Biochemist: The target is an excisionase family DNA binding protein from Pseudonocardiaceae, possibly just one domain of it: MSLEVLNNSIRDDRVEPEDEPCRTDLPRPIVLTVKEACQVLRISRWTLYDLIRARAIETITIGRSRRIPVSSVSKYIERRLAEDLQ

The starting binder is a nanobody: QVQLQESGGGTVQPGGSLKLSCSAAPEIASSINYMGWFRQAPGQEREFVAGILLSLGGTYYADSVKGRFTISRDNAMNAVYLQMNSVKAEDTAVYYCAALRSFPGRLGPGGMDYWGQGTQVTVSS

Where do they meet?

Structural biologist: The site is mostly helical. It takes in target Gln39 to Ile43, where a helix runs into a loop, a helical face from Val70 to Leu85, and loop residues Arg28 and Leu32. Numbering is sequential along each chain, with no antibody scheme. Every structure and every verdict on binding here comes from computation, not measurement. Each mutant is built on and compared with the baseline, the best design so far.

Biochemist: What happens with L53F and L107Y?

Structural biologist: Binder Leu53, in CDR2, rests on target Ile77. Binder Leu107, in CDR3, meets target Arg80 and Leu81, and its backbone hydrogen-bonds to Asp84. Computed binding goes down sharply. The mutant cannot be placed reliably, so crowding by the larger rings is only a guess.

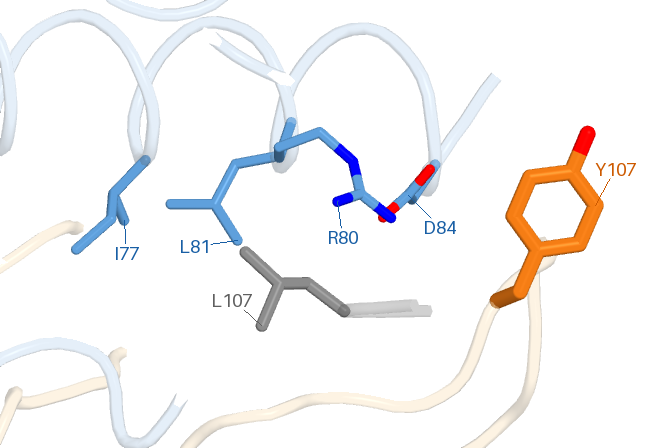
L107Y overlaid near target Ile77, Arg80, Leu81 and Asp84, with the old side chain gray, the new one orange and target residues blue. Each close-up shows one of several predicted models, with close polar atoms joined by dashes; only those that persist from model to model count as bonds in the text.

Biochemist: And S31G with G58L?

Structural biologist: Binder Ser31, in CDR1, grazes target Arg42, while Gly58, in CDR2, has no consistent partner. The pair is predicted to be strongly advantageous and becomes the baseline. Gly31 stays peripheral, but Leu58 lies against target Val70 and Ser74, and binder Leu56 also reaches Val70. Covering that nonpolar patch probably explains the gain, though neither change is tested alone.

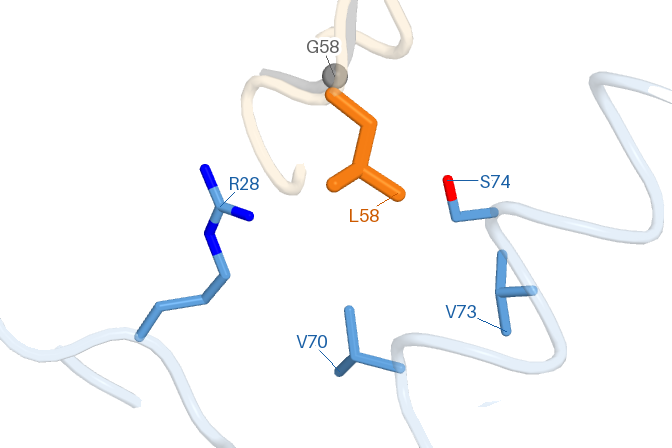
G58L with target Arg28, Val70, Val73 and Ser74.

Biochemist: What about F103Y?

Structural biologist: Binder Phe103, in CDR3, sits among target Leu41, Tyr76 and Ile77, with a backbone-to-backbone hydrogen bond to Leu41. The change is predicted to be damaging. Tyrosine keeps that bond but trades Ile77 for target Arg80, which loses its bond to the backbone of binder Gly105. The added hydroxyl may suit this greasy spot poorly.

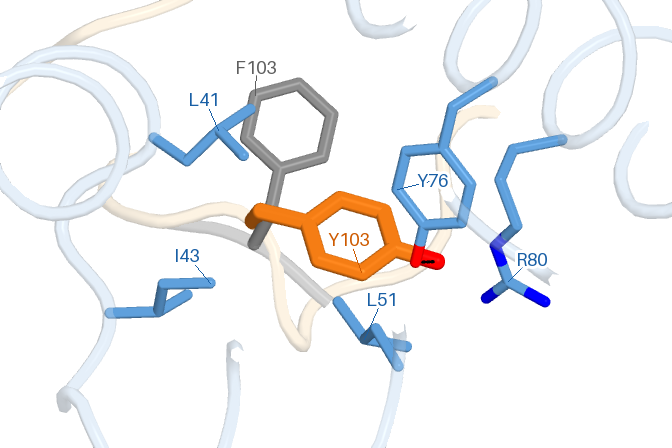
F103Y overlaid near target Leu41, Tyr76 and Arg80.

Biochemist: How do L58A and F103L fare?

Structural biologist: Binder Leu58 covers target Val70 and Ser74, and Phe103 contacts target Leu41, Tyr76 and Ile77. Computed binding goes down a long way. Ala58 only brushes Ser74, Leu103 misses Tyr76, and binder Leu53 and Leu56 let go of Ile77 and Val70, respectively. Lost nonpolar contact is the likely cause, but this pair alone cannot apportion it.

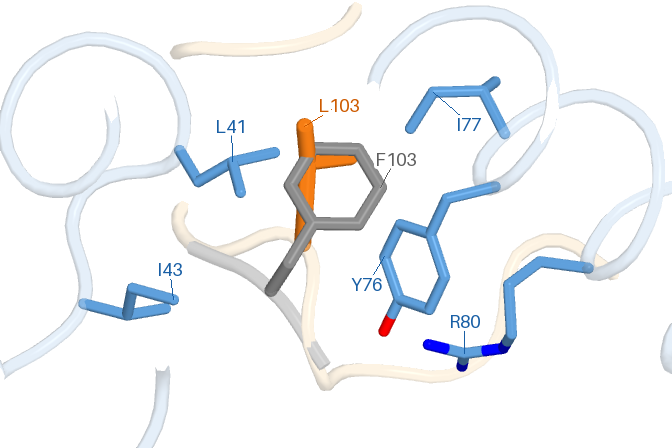
F103L with target Leu41, Tyr76 and Ile77.

Biochemist: What do S30N and R106Y do?

Structural biologist: The backbone of binder Ser30, in CDR1, bonds to target Arg42, and Arg106, in CDR3, skims target Arg80 and Asp84. This mutant is predicted to be very damaging. The nanobody shifts: Tyr106 lands on target Pro27 and Arg28, Asn30 has no lasting contact, and Leu58 leaves its patch. The new contacts apparently fail to repay those given up.

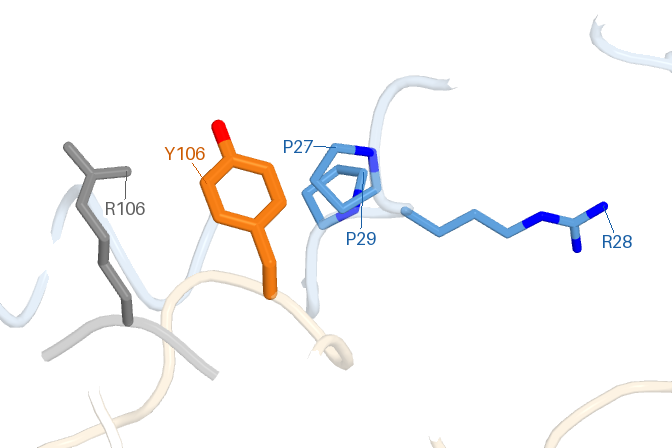
R106Y overlaid near target Pro27, Arg28 and Pro29.

Biochemist: And G105Y with L107R?

Structural biologist: In CDR3, the Gly105 backbone bonds to target Arg80, and Leu107 lies across target Arg80, Leu81 and Asp84. Computed binding goes down. Tyr105 finds target Leu51, but Arg107 makes only glancing contact with Arg80 and Asp84. A charged side chain may be a poor substitute for leucine here, though replacing the flexible glycine could also matter.

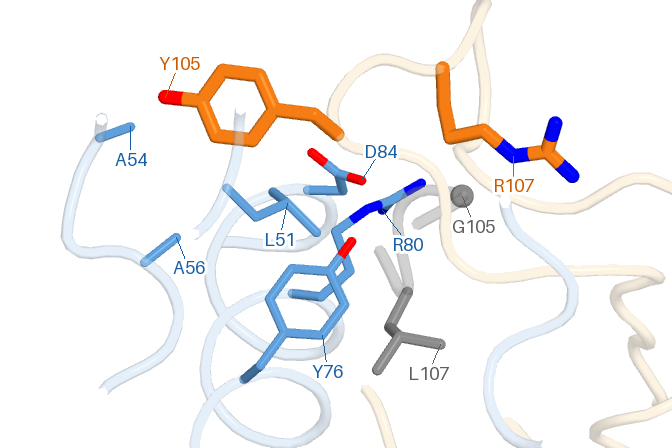
G105Y and L107R overlaid near target Leu51, Arg80 and Asp84.

Biochemist: What about L56V and L58Q?

Structural biologist: Binder Leu56 touches target Val40 and Val70, and Leu58 touches target Val70 and Ser74. Together the changes are predicted to be severely damaging. No trustworthy arrangement emerges, but a shorter side chain and a polar one would plausibly cover those valines less well.

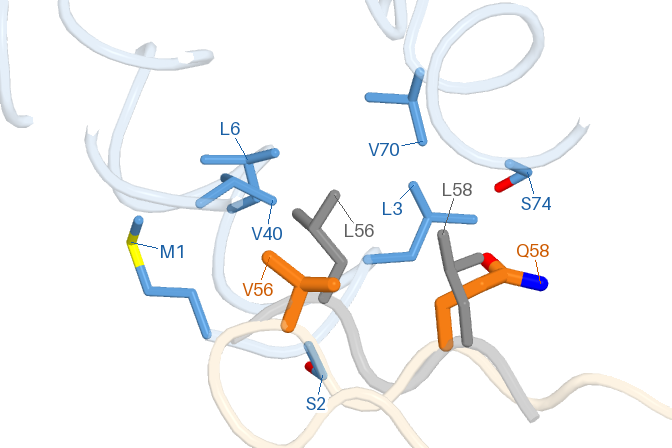
L56V and L58Q with target Val40, Val70 and Ser74.

Biochemist: How does N33D do?

Structural biologist: Binder Asn33, in CDR1, hydrogen-bonds to the backbone of target Val40 and Leu41 and leans on Arg42. Computed binding goes down steeply. Asp33 keeps only the Arg42 contact. My inference is that a negative charge is costly beside backbone carbonyls, even with an arginine nearby.

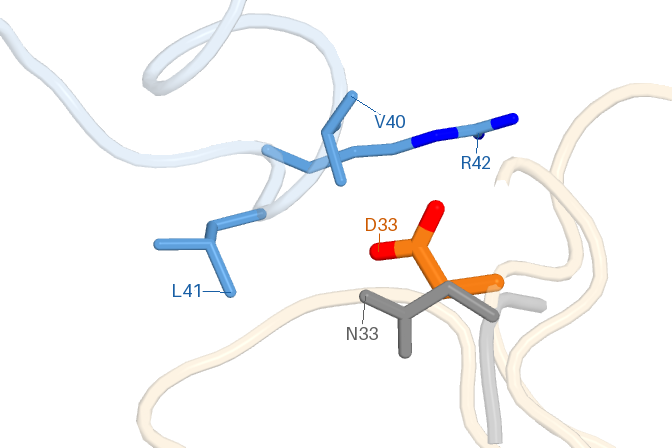
N33D with target Val40, Leu41 and Arg42.

Biochemist: And I32E with L53V?

Structural biologist: Binder Ile32 bonds through its backbone to target Arg42, and Leu53 sits on target Ile77. The combination is predicted to be highly damaging. Glu32 loses that bond, and Val53 scarcely reaches target Val40 or Ile77. Valine may be too short, or glutamate may unsettle CDR1, or both.

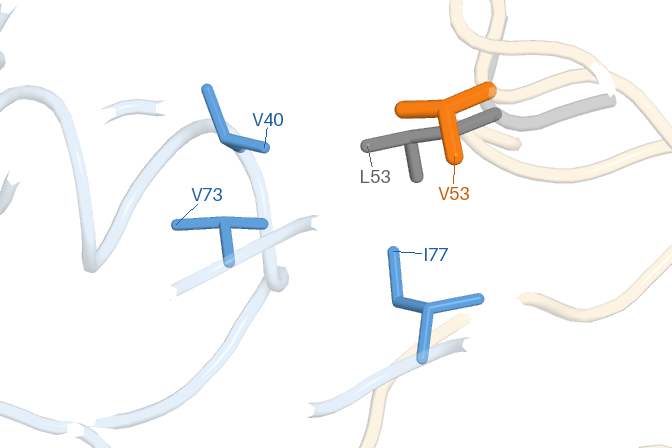
L53V with target Val40, Val73 and Ile77.

Biochemist: What if F103Y comes with P109V?

Structural biologist: Binder Phe103 lies against target Leu41, Tyr76 and Ile77, while Pro109, in CDR3, just reaches target Leu85. Computed binding goes down markedly. Tyr103 loses Tyr76, and Val109 finds no stable partner. Since F103Y alone costs less, the proline may help by shaping the loop.

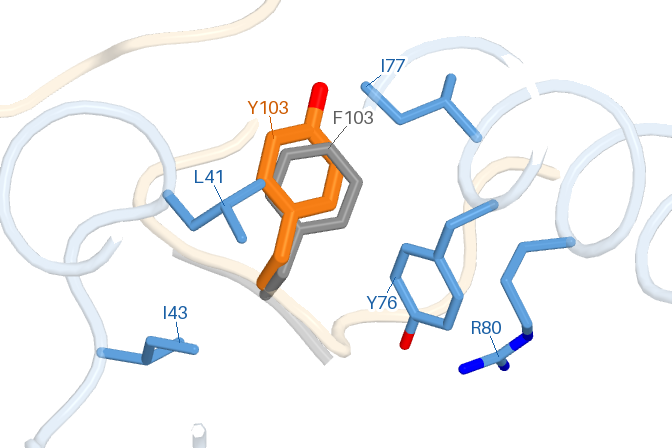
F103Y with target Leu41, Tyr76, Ile77 and Arg80.

Biochemist: What about S55R and P104A?

Structural biologist: Binder Ser55, in CDR2, lightly touches target Val40, and the backbone of Pro104, in CDR3, bonds to target Arg80. Computed binding goes up, and both changes join the baseline. Arg55 rests on Val40, while Ala104 grazes target Ile43. Target Arg42 gains hydrogen bonds with binder Arg101 and Ser102 and loses one with Ser30. Arginine's long stem may cover the valine better, or removing proline may let CDR3 settle differently.

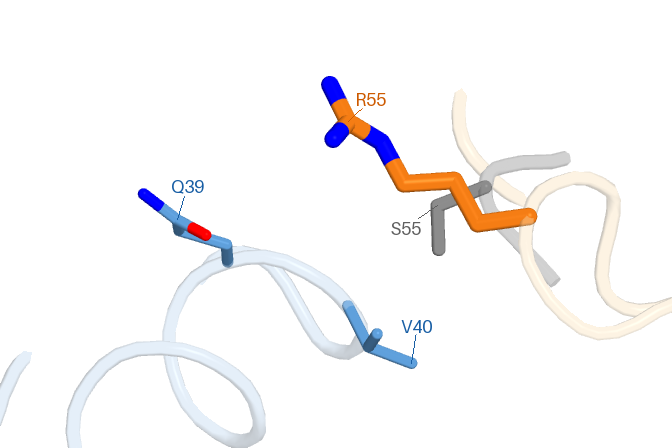
S55R with target Gln39 and Val40.

Biochemist: How does N33A do?

Structural biologist: Binder Asn33 still bonds to the backbone of target Val40 and Leu41 and touches Arg42. Alanine is predicted to be advantageous and is carried forward. It keeps the Arg42 contact without those bonds, and binder Phe103 picks up target Tyr76. The bonds may scarcely repay stripping water from asparagine, which suggests that aspartate's trouble is its charge.

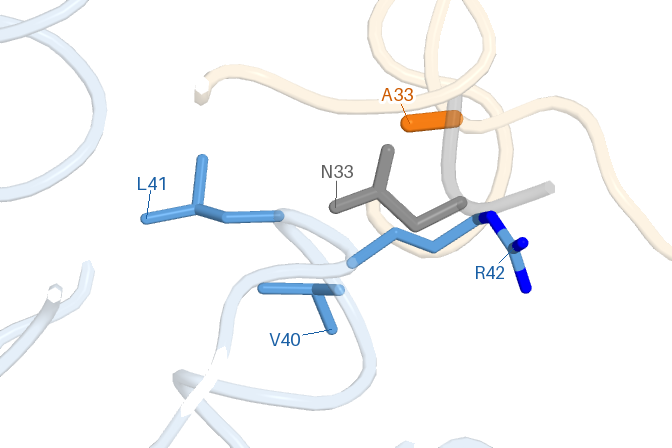
N33A with target Val40, Leu41 and Arg42.

Biochemist: And R106W?

Structural biologist: In this baseline, binder Arg106 lies against target Asp84 and forms a salt bridge with it. The change is predicted to be tolerated, with no real gain, so arginine stays. Tryptophan still contacts Asp84, and binder Phe38 reaches target Leu85. Added packing may offset the lost bridge.

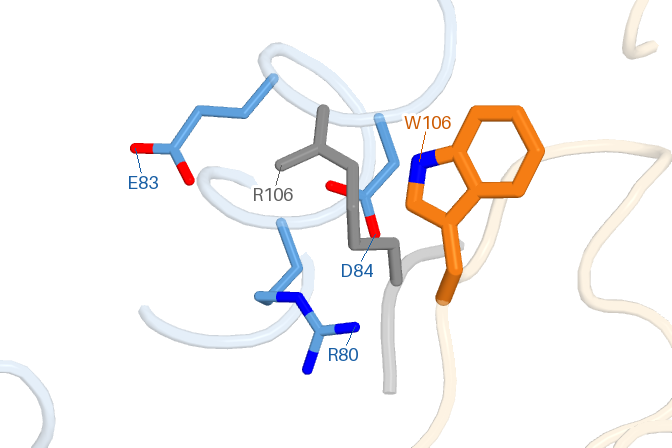
R106W with target Arg80, Glu83 and Asp84.

Biochemist: What do L58H and F103S do?

Structural biologist: Binder Leu58 covers target Val70 and Ser74, and Phe103 nestles among target Leu41, Tyr76 and Ile77. Computed binding goes down drastically. There is no dependable structure to inspect, but making both hydrophobic contacts more polar is a plausible cause.

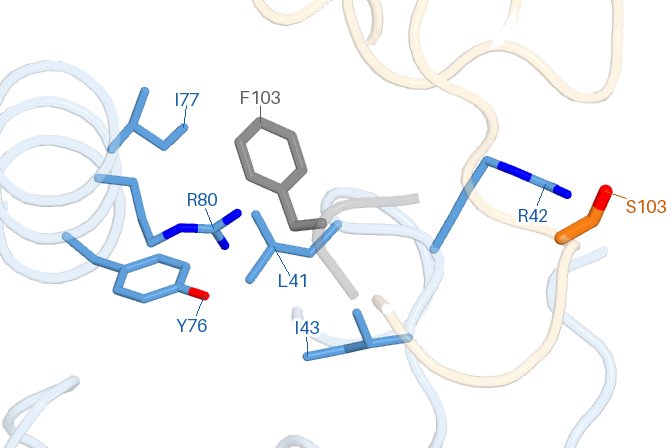
F103S overlaid near target Leu41, Tyr76 and Ile77.

Biochemist: And L107Y with G108L?

Structural biologist: Binder Leu107 spans target Arg80, Leu81 and Asp84, while its neighbor Gly108 skims target Asp84 and Leu85. The pair is predicted to be very damaging, and its placement is uncertain. Both mutants containing L107Y behave this way, hinting at limited room, although each carries another enlargement.

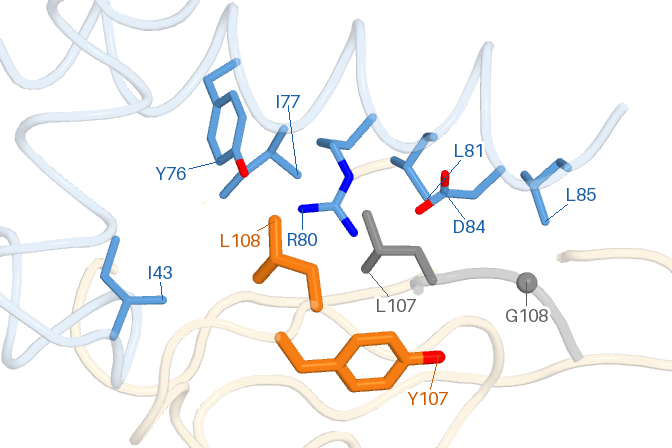
L107Y and G108L overlaid near target Arg80, Leu81, Asp84 and Leu85.

Biochemist: What about R55L with F103L?

Structural biologist: Binder Arg55 rests on target Val40, and Phe103 on target Leu41, Tyr76 and Ile77. Computed binding holds about level, and the baseline stands. Leu55 still covers Val40. Leu103 loses Tyr76 and Ile77 but retains the Leu41 contact and backbone bonds to target Leu41 and Arg80. Nonpolar bulk may suffice at both positions. That casts suspicion on L58A in the earlier pairing with F103L, though the backgrounds differ.

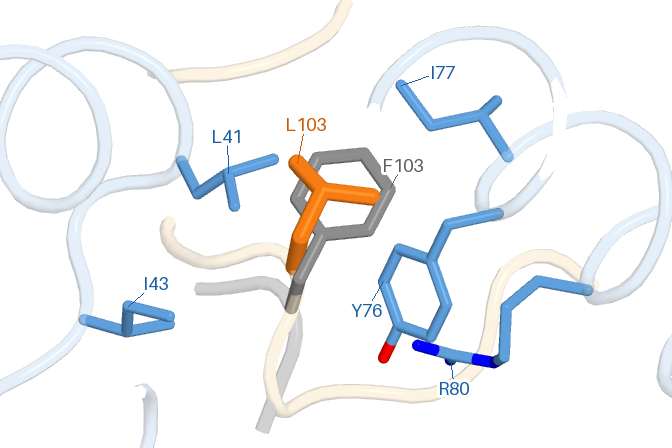
F103L with target Leu41, Tyr76, Ile77 and Arg80.

Biochemist: How do Y34H and F103K fare?

Structural biologist: Binder Tyr34, in CDR1, brushes target Leu81, and Phe103 occupies its niche beside target Leu41. Computed binding goes down greatly, with no reliable contacts to read. Putting lysine's charge in nonpolar surroundings seems the likelier problem, but histidine may contribute.

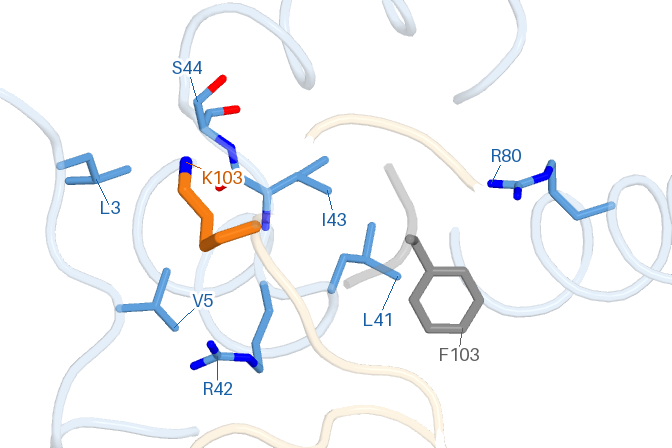
F103K overlaid near target Leu41, Arg42, Ile43 and Arg80.

Biochemist: And R55E with Y60N?

Structural biologist: Binder Arg55 touches target Val40. Tyr60, in CDR2, hydrogen-bonds to target Ser74 and lies along Ile77, Glu78 and Leu81. This mutant is predicted to be damaging. Glu55 still meets Val40, whereas Asn60 retains only Leu81. Losing the ring's broad coverage probably hurts, though the charge reversal cannot be separated from it.

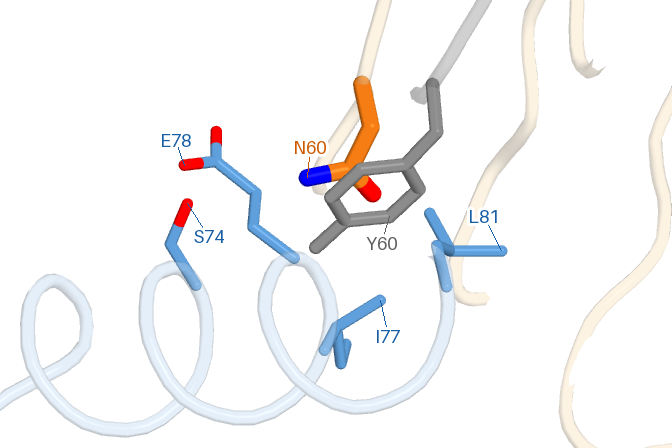
Y60N with target Ser74, Ile77, Glu78 and Leu81.

Biochemist: What happens with L56F and Y60V?

Structural biologist: Binder Leu56 contacts target Leu32, Val40 and Val70, with a backbone bond to Arg28, and Tyr60 stretches from target Ser74 to Leu81. Computed binding goes down sharply. Phe56 keeps the nonpolar partners but loses the bond. Val60 gives up Leu81 and the Ser74 hydrogen bond, and binder Phe48 leaves target Leu85. Extra bulk in one place and less in another may seat CDR2 poorly.

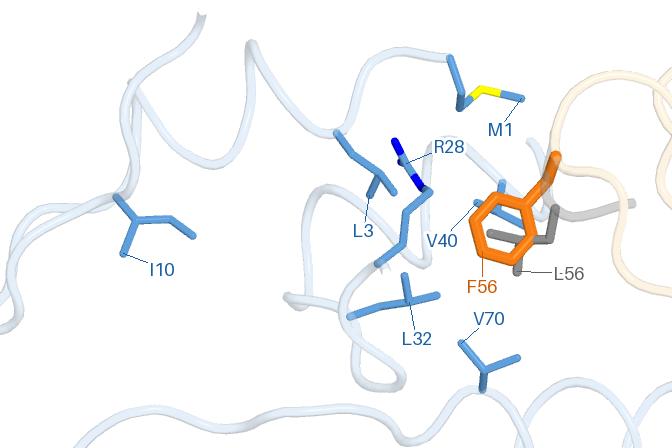
L56F with target Arg28, Leu32, Val40 and Val70.

Biochemist: Which design comes out best overall?

Structural biologist: The one carrying S31G, N33A, S55R, G58L and P104A. Its computed binding is far above that of the start, and its interface is confidently modelled. Its sequence is: QVQLQESGGGTVQPGGSLKLSCSAAPEIASGIAYMGWFRQAPGQEREFVAGILLRLGLTYYADSVKGRFTISRDNAMNAVYLQMNSVKAEDTAVYYCAALRSFAGRLGPGGMDYWGQGTQVTVSS

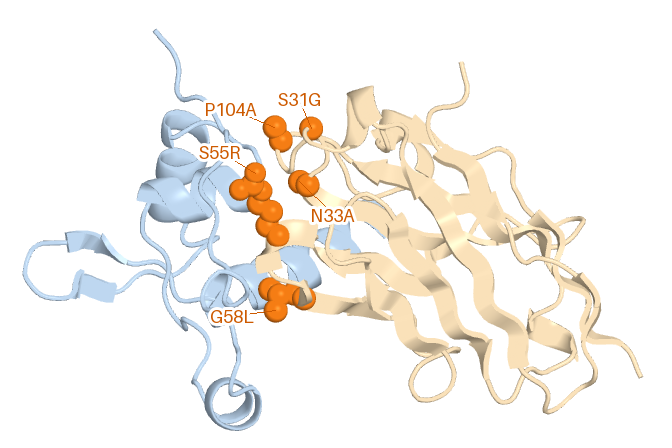
The whole final complex, with the target pale blue, the binder pale orange and side chains that differ from the start as orange spheres.

Biochemist: So what does this target want from a binder?

Structural biologist: The predictions favor well-fitted nonpolar coverage. In CDR2, that means Leu53 on target Ile77, Leu56 and Leu58 around target Val70, Tyr60 along the helix, and a side chain with a substantial nonpolar stretch at 55 over target Val40. In CDR3, they favor Phe103, or perhaps leucine, against target Leu41, and Leu107 against target Arg80 and Leu81. Framework Phe48 covers target Leu81 and Leu85, though no mutant tests it.

Most modelled hydrogen bonds involve backbone atoms, notably those with target Leu41, Arg42, Arg80 and Asp84. Binder position 33 does best with a small, neutral alanine, and 106 accepts arginine or tryptophan.

Single changes argue against aspartate at binder position 33 and tyrosine at 103. With less certainty, because the changes come in pairs, the predictions also disfavor shrinking the CDR2 leucines or Tyr60, putting polar or charged side chains at 58, 103 or 107, and replacing leucine with an aromatic ring at 53, 56 or 107.